Researcher: The target is protein disulfide-isomerase, possibly just one domain of it: MRFLGILWSPEIIELTTQNFGTTIRSHRHLLVNFYSPKCKYCKQFEPEYEKVAYALRKREPPVPVAKINATVEGTIAAEQGIDRYPTVKLFKTTIAIRYDGPKDATHLLQWLEKRIPN

The starting design is a 70-residue minibinder: DREALIAFIQRQQALHERRLNRMFAQAAGSYPYDSDDPNPRYYRIQNNPEIRRVYEAERRYLDRLYDLLQ

Modelled complex:
Amino acid sequence: MRFLGILWSPEIIELTTQNFGTTIRSHRHLLVNFYSPKCKYCKQFEPEYEKVAYALRKREPPVPVAKINATVEGTIAAEQGIDRYPTVKLFKTTIAIRYDGPKDATHLLQWLEKRIPN
Amino acid sequence: DREALIAFIQRQQALHERRLNRMFAQAAGSYPYDSDDPNPRYYRIQNNPEIRRVYEAERRYLDRLYDLLQ
């Protein structure tokens, strides 16, 4: 149930071992946040990531945004070389491109604008 | 051929990561490592001008390759 004045949260796809490969292959671009639920930096990054998800859903075409609990999905975390949280990657036609910049919406969106044409 | 292009790009990413890791190792001890830092690569790149120049040049090259996946 929704009340007037409550901001809409952007939909962020929850990835698991079962849907990771299929989801990556289904989209030309997919932004993925590899997180741990107990990591303080992940908690601090969450509202920034939601801002990014909101902005990317407004694009034409929309760019899907996802997250994966890397402490539970250990096989995927190992395959992706995840050694700290949060780690953000842009998947472009299955090619994983790691974001090395500051974990805030402004820098991440600037980085994405250079890498997602249209 | 698209699969060949993807394989080539992945090879270039691997070469980039190996070169960058060698440069990080050569600079070891120039700045303390914090295992809890969520962004140690950003810090290491920004605080070493030679590493930053190589990183930025290779990033520009890789970005051109990614554009071929259009």
């Amino acid at each position: 149930m929704r009340f007037l004045g409550i901001l809409w949260s952007p939909e962020i796809i929850e990835l698991t071992t079962q849907n990771f490969g299929t989801t990556i292959r289904s989209h030309r671009h997919l932004l993925v946040n590899f997180y741990s639920p107990k990591c303080k930096y992940c908690k601090q990054f969450e509202p920034e990531y939601e801002k990014v998800a909101y902005a990317l859903r407004k694009r034409e075409p929309p760019v899907p945004v996802a997250k994966i609990n890397a402490t539970v999905e250990g096989t995927i975390a190992a395959e992706q070389g995840i050694d700290r949280y949060p780690t953000v990657k842009l998947f472009k036609t299955t090619i994983a491109i790691r974001y090395d910049g500051p974990k805030d919406a402004t820098h991440l969106l600037q980085w994405l604008e250079k890498r997602i044409p249209n | 051929d698209r699969e060949a292009l993807i394989a080539f790009i992945q090879r270039q990413q691997a070469l980039h990561e190996r070169r960058l890791n060698r440069m990080f190792a050569q600079a070891a001890g120039s700045y303390p490592y914090d295992s809890d830092d969520p962004n140690p690569r950003y810090y290491r790149i920004q605080n070493n001008p030679e590493i930053r120049r190589v990183y930025e040049a290779e990033r520009r090259y890789l970005d051109r390759l990614y554009d071929l996946l259009q």

How does it sit?

Modeller: All structures and effects on binding here are computed from a model, not measured. The binder's first helix lays Ile6, Ile9 and Gln10 against Ile95 on a target strand. Binder Gln13 hydrogen-bonds to the backbone of target Ala96, and binder Glu17 forms a salt bridge with target Arg98.

The binder's loop and second helix meet target Tyr41, Arg84 and the stretch from Asp100 to Lys103. From its third helix, Tyr66 and Leu69 help cover target Ile95, while Asp63 and Asp67 pair with target Arg115 and Lys92, respectively.

Researcher: Each round changes the best design so far and is compared with it. What about P38G? Binder Pro38, in the loop, rests against target Tyr41.

Modeller: It is predicted to weaken binding, so it is dropped. Glycine only grazes target Tyr41 and Tyr85, and salt bridges to target Arg98 and Lys92 are lost elsewhere. Proline probably supplies both loop stiffness and a surface for the aromatic ring.

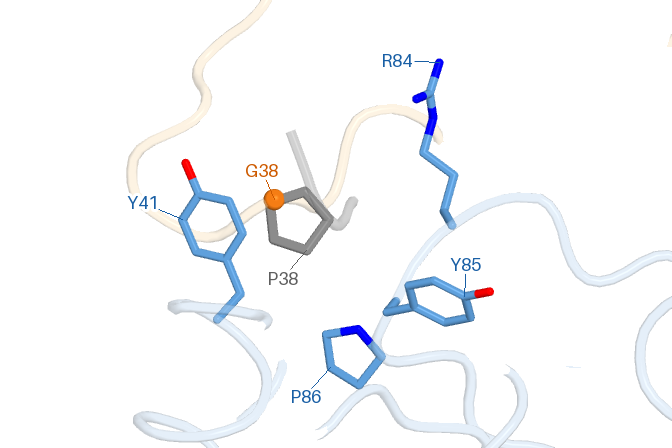
P38G beside target Tyr41, Arg84 and Tyr85; in close-ups, old side chains are gray, new ones orange and target residues blue. The close-ups each come from a single predicted structure, whose polar contacts are dashed; a bond that most other predictions lack is treated as absent in the text.

Researcher: And R41K/Y66F? Binder Arg41, in the second helix, lies against target Arg98 and pairs with target Asp100. Binder Tyr66 contacts target Lys92, Ile95 and Ile97.

Modeller: Computed binding drops sharply, and the complex has no reliable placement. Lysine keeps the charge but loses arginine's flat, hydrogen-bonding tip, while phenylalanine lacks tyrosine's hydroxyl. Either could matter.

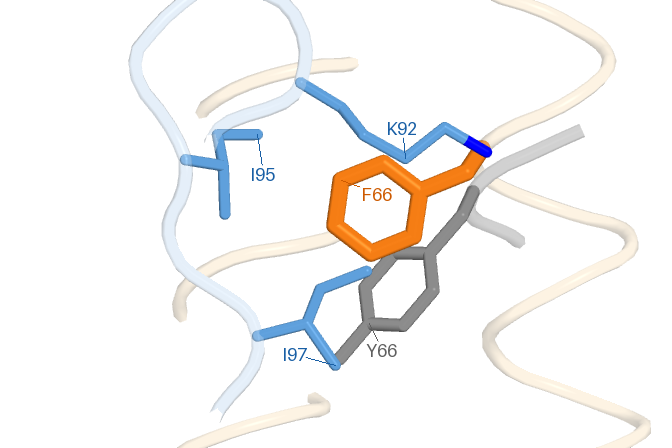
Y66F with target Lys92, Ile95 and Ile97.

Researcher: What happens with S35P? The backbone of binder Ser35, in the loop, hydrogen-bonds to target Arg84.

Modeller: Predicted binding is reduced. Proline merely brushes target Asp83 and Arg84, and binder Leu69 leaves target Thr93. The ring restricts the backbone, which may distort this loop.

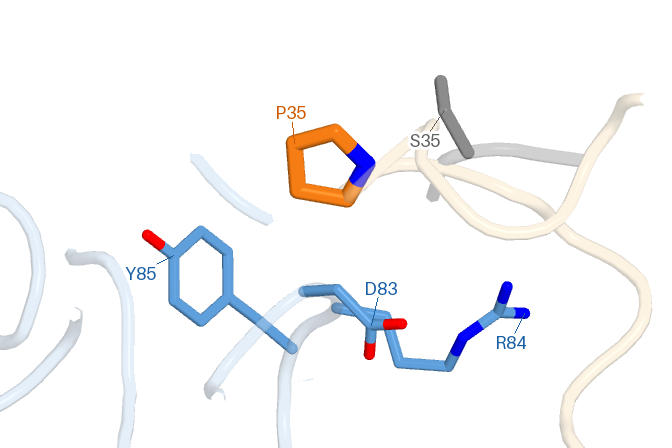
S35P near target Asp83, Arg84 and Tyr85, with the old binder laid onto the new pose.

Researcher: And S35D, replacing that same serine?

Modeller: Predicted binding is essentially unchanged, so serine stays. Aspartate makes no lasting target contact. The bond to target Arg84 therefore looks dispensable, suggesting that proline's cost comes from its shape.

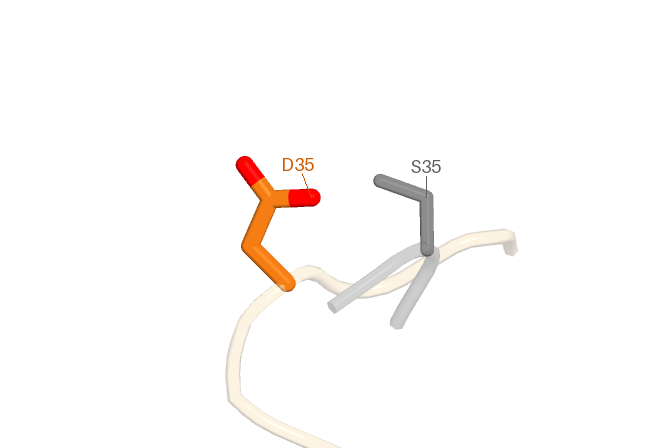
S35D, with the old binder laid onto the new pose and no target residue close enough to draw.

Researcher: Next is H16P/Y66F. Binder His16, in the first helix, has no regular target contact, and Tyr66 covers target Lys92, Ile95 and Ile97.

Modeller: The pair is expected to hurt badly. Pro16 stays clear of the target and Phe66 keeps tyrosine's partners, but binder Asp67 and Leu69 lose their contacts. Proline may disrupt the helix, though the missing hydroxyl could also contribute.

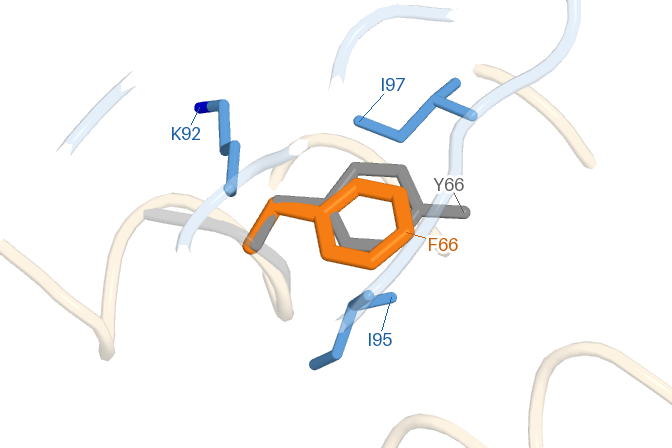
Y66F against target Lys92, Ile95 and Ile97.

Researcher: How about E17G? Binder Glu17 makes the first helix's salt bridge to target Arg98.

Modeller: Computed binding falls steeply, leaving no trustworthy pose. Glycine removes the negative charge and tends to loosen helices, so both the ion pair and its support probably suffer.

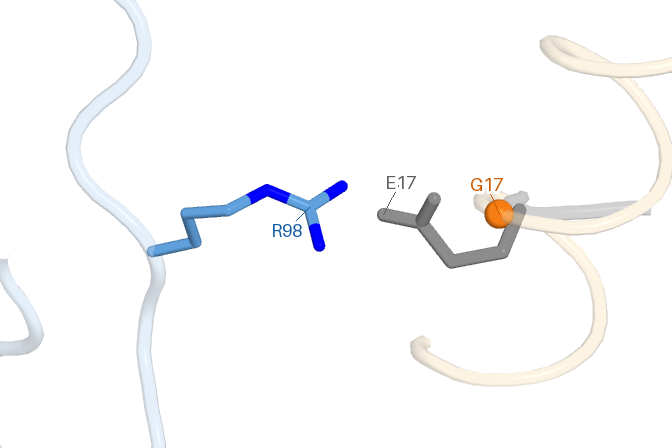
E17G by target Arg98, with the variant laid onto the earlier design's pose.

Researcher: What does Q70D do? Gln70, at the binder's end, lightly touches target Arg28, Lys92 and Pro117.

Modeller: It is predicted to strengthen binding and is carried forward. Asp70 forms a salt bridge with target Lys92, hydrogen-bonds to target His29 and nestles against target Pro117. Elsewhere, binder Arg59 gains a bond to the backbone of target Arg98, while binder Leu69 leaves target Thr93. A short acid likely suits this positively charged corner.

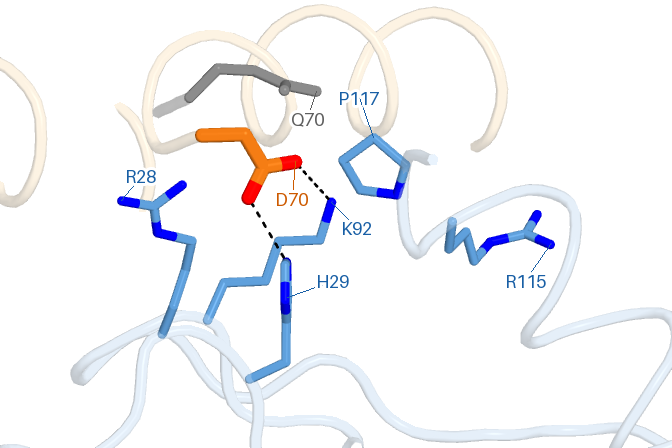
Q70D among target Arg28, His29, Lys92, Arg115 and Pro117.

Researcher: Then D37N/R59Q? Binder Asp37, in the loop, skims target Tyr41 and Arg84. Binder Arg59, in the third helix, has that backbone bond and a salt bridge to target Asp100, and sits near target Arg98's positive charge.

Modeller: Computed binding goes up, so both substitutions join Q70D in the best design so far. Neither new residue holds a target contact. Less repulsion from target Arg98 might outweigh the lost bonds, but the credit cannot be divided between the substitutions.

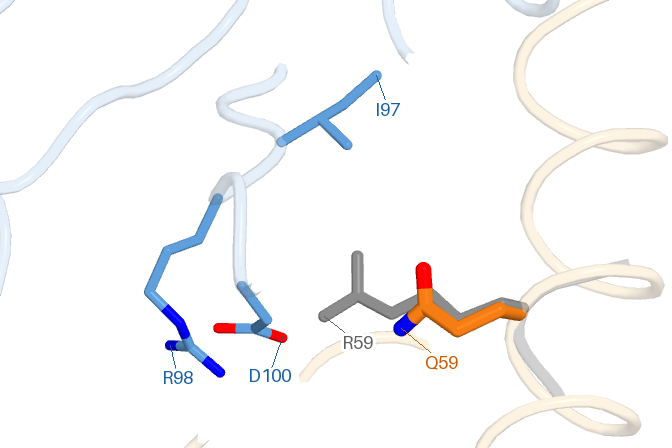
R59Q near target Ile97, Arg98 and Asp100.

Researcher: What about I9F/Q13E, in the first helix? Binder Ile9 meets target Ile95, and binder Gln13 bonds to the backbone of target Ala96.

Modeller: Predicted binding is greatly reduced, with no dependable arrangement of the chains. Phenylalanine may crowd the strand, and glutamate cannot donate a hydrogen bond as glutamine can. Either is plausible.

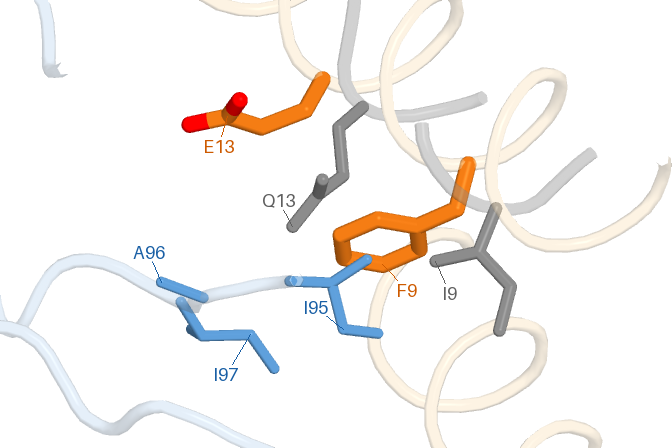
I9F/Q13E beside target Ile95, Ala96 and Ile97.

Researcher: And S35P/Y66L? Binder Ser35 now has no consistent target contact, while Tyr66 still meets target Lys92, Ile95 and Ile97.

Modeller: This is expected to hurt. Pro35 grazes target Tyr41 and Leu66 keeps tyrosine's partners, but binder Asp70 loses its bond to target His29 and binder Gln10 leaves target Ile95. S35P alone already lowered predicted binding, so leucine's share is unclear.

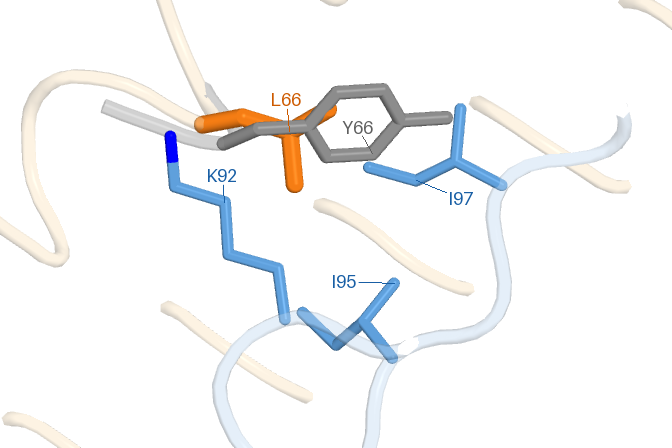
Y66L with target Lys92, Ile95 and Ile97.

Researcher: How does L69N/D70L fare? Binder Leu69 leans on target Ile95, and Asp70 engages target His29, Lys92 and Pro117.

Modeller: Computed binding goes down a long way. Both new residues make only glancing contact, and binder Tyr66 leaves target Lys92, although binder Asn37 gains a backbone bond to target Tyr41. The chemistry looks reversed: a polar group faces a hydrophobic spot, and a hydrophobic group faces a charged one.

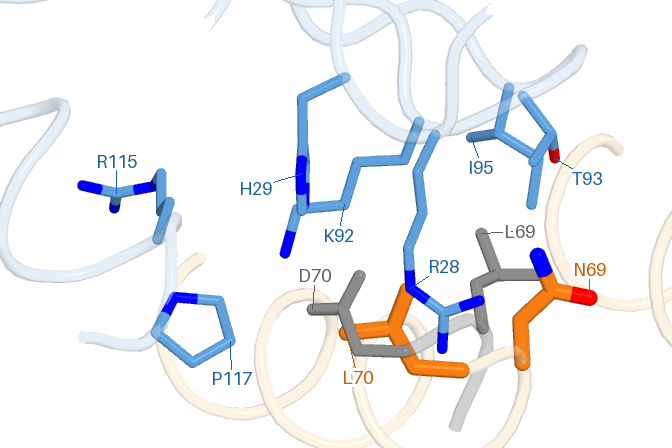
L69N/D70L near target His29, Lys92, Thr93 and Ile95.

Researcher: What about P40H/L69V? Binder Pro40, in the second helix, sits against target Arg84, and Leu69 against target Ile95.

Modeller: Predicted binding hardly moves, and neither is kept. His40 only brushes target Arg84, while Val69 retains target Ile95. Binder Gln10 trades its Ile95 contact for a backbone bond to target Thr94, and the loop gains bonds to target Tyr41 and Arg84. A smaller hydrophobic residue seems adequate at 69, though those gains could mask a cost.

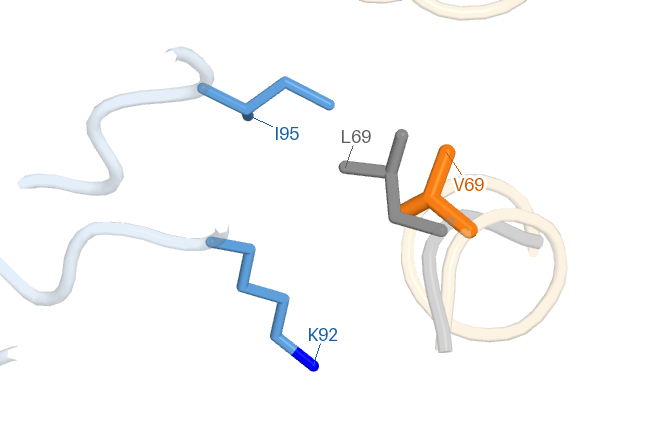
L69V beside target Lys92 and Ile95.

Researcher: And Q13F/Y55R? Binder Gln13 bonds to target Ala96's backbone. Binder Tyr55, in the third helix, lies against target Asp100 and hydrogen-bonds to it.

Modeller: Together they are predicted to weaken binding greatly. The binder shifts, with Phe13 against target Ile95 and Ile97 and Arg55 making no stable contact. New hydrogen bonds form elsewhere, but binder Glu17 loses its salt bridge. The original polar contacts probably help keep the binder aligned.

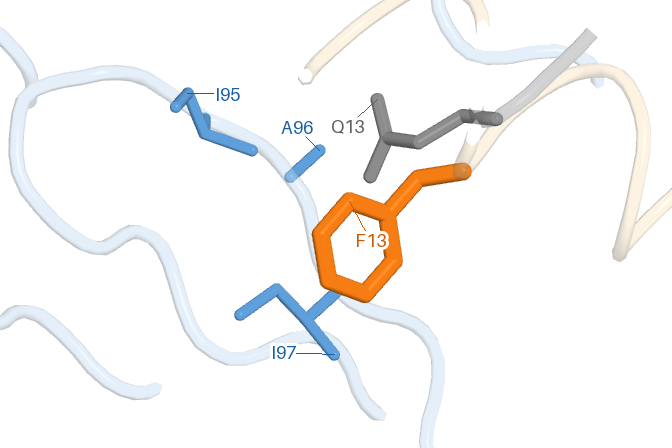
Q13F by target Ile95, Ala96 and Ile97.

Researcher: What of Q26E/Y66F? Binder Gln26, in the first helix, has no persistent target contact, whereas Tyr66 meets target Lys92, Ile95 and Ile97.

Modeller: Predicted binding is much reduced. Glu26 stays off the target and Phe66 keeps the same partners, while binder Leu69 loses target Ile95. The contacts explain little. Every pair containing Y66F has fared badly, which points to the hydroxyl without isolating it.

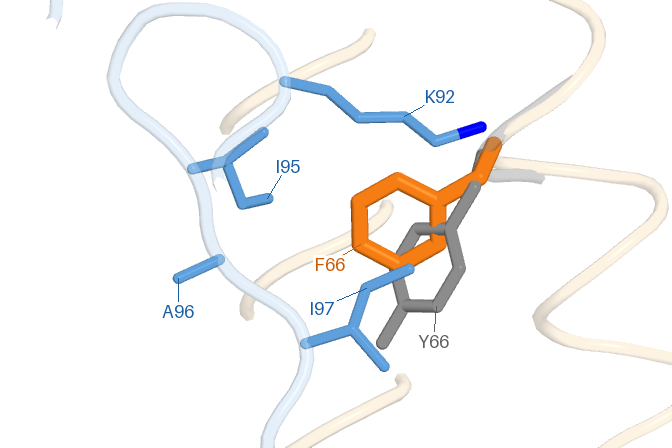
Y66F with target Lys92, Ile95, Ala96 and Ile97.

Researcher: And Y42A/Y66L? Binder Tyr42, in the second helix, covers target Gly101 and Pro102, and Tyr66 has those same strand contacts.

Modeller: Computed binding drops heavily. Ala42 scarcely reaches target Asp100, which binder Ile45 now contacts. Leu66 keeps its partners, but binder Gln10 and Leu69 leave target Ile95, and Asp70 loses target His29. Alanine likely cannot replace a ring over the target's loop, though leucine may contribute too.

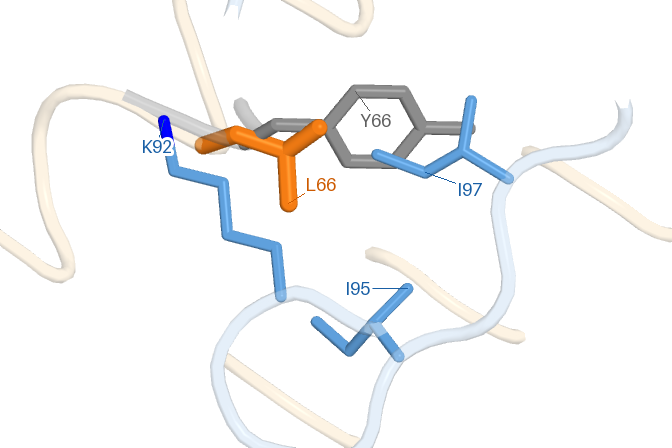
Y66L against target Lys92, Ile95 and Ile97.

Researcher: How about E17A/L69M? Binder Glu17 pairs with target Arg98, and Leu69 touches target Ile95.

Modeller: This is expected to hurt severely, and the binder's position becomes uncertain. Alanine suits helices, so alongside E17G this suggests the acid itself matters. Methionine's effect is not separated out.

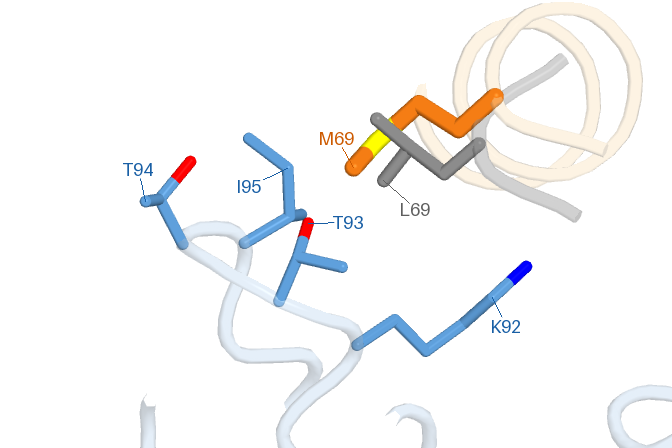
L69M near target Lys92, Thr93, Thr94 and Ile95.

Researcher: What about Y31T/D36V, in the loop? Binder Tyr31 holds no target contact, and binder Asp36's backbone bonds to target Tyr41.

Modeller: Computed binding stays about level, so neither is adopted. Thr31 remains off the target, and Val36 just grazes target Tyr41. This part of the loop appears tolerant.

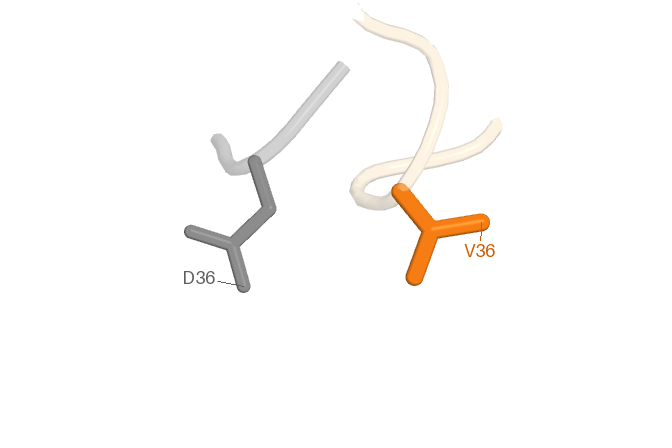
D36V, with the old binder laid onto the new pose and no target residue close enough to draw.

Researcher: And R41H/D70I? Binder Arg41 lies along target Arg98 and pairs with target Asp100, while Asp70 engages target His29, Lys92 and Pro117.

Modeller: Predicted binding is far weaker, with no credible pose. Histidine is shorter and mostly neutral, and isoleucine is uncharged, so both salt bridges are probably forfeited. Their separate costs are unknown.

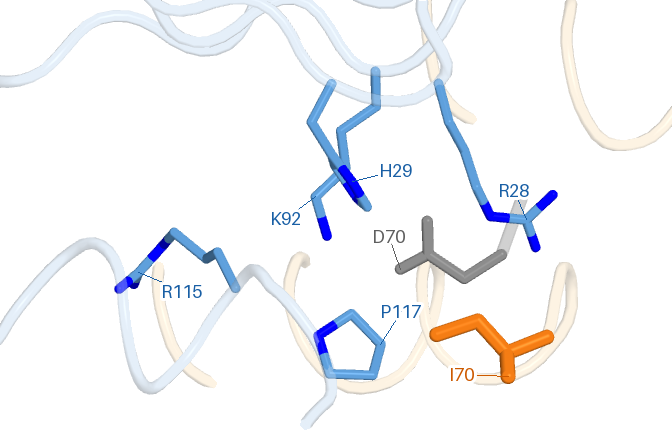
D70I among target Arg28, His29, Lys92, Arg115 and Pro117.

Researcher: Which design comes out best overall?

Modeller: The one carrying D37N/R59Q/Q70D, with a confidently modelled interface and much stronger predicted binding than the start: DREALIAFIQRQQALHERRLNRMFAQAAGSYPYDSDNPNPRYYRIQNNPEIRRVYEAEQRYLDRLYDLLD

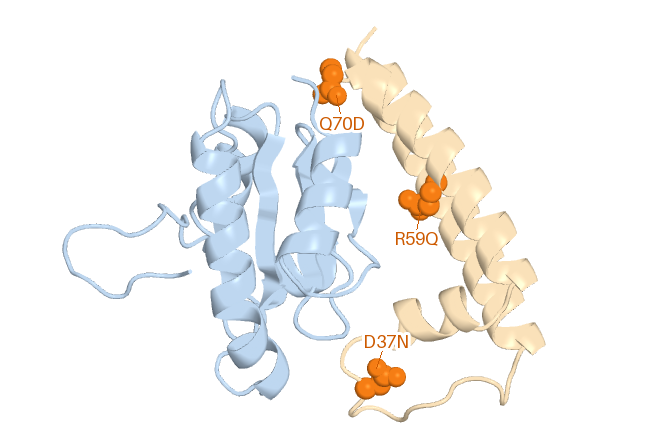
The final complex, with the target pale blue, the binder pale orange and side chains that differ from the start as orange spheres.

Researcher: So what does this target want from a binder?

Modeller: The predictions favor a hydrophobic cover over target Ile95 and Ile97, built from binder Ile6, Ile9, Tyr66 and Leu69 or perhaps valine, with polar contacts around it. Single substitutions support glutamate at binder 17 for target Arg98, aspartate at 70 for target Lys92 and His29, and proline at 38 against target Tyr41.

Less directly, paired substitutions favor keeping binder Gln13 for the strand's backbone, Arg41 and Tyr55 for target Asp100, Tyr42 over target Gly101 and Pro102, and tyrosine at 66. They also favor neutral amides at 37 and 59, taken together. Binder positions 31, 36 and 40 look more permissive.

The predictions argue against glycine at binder 17 or 38 and proline at 35, and probably against a polar residue at 69 or a hydrophobic one at 70. Even conservative replacements, such as lysine for Arg41 or phenylalanine for Tyr66, deserve caution.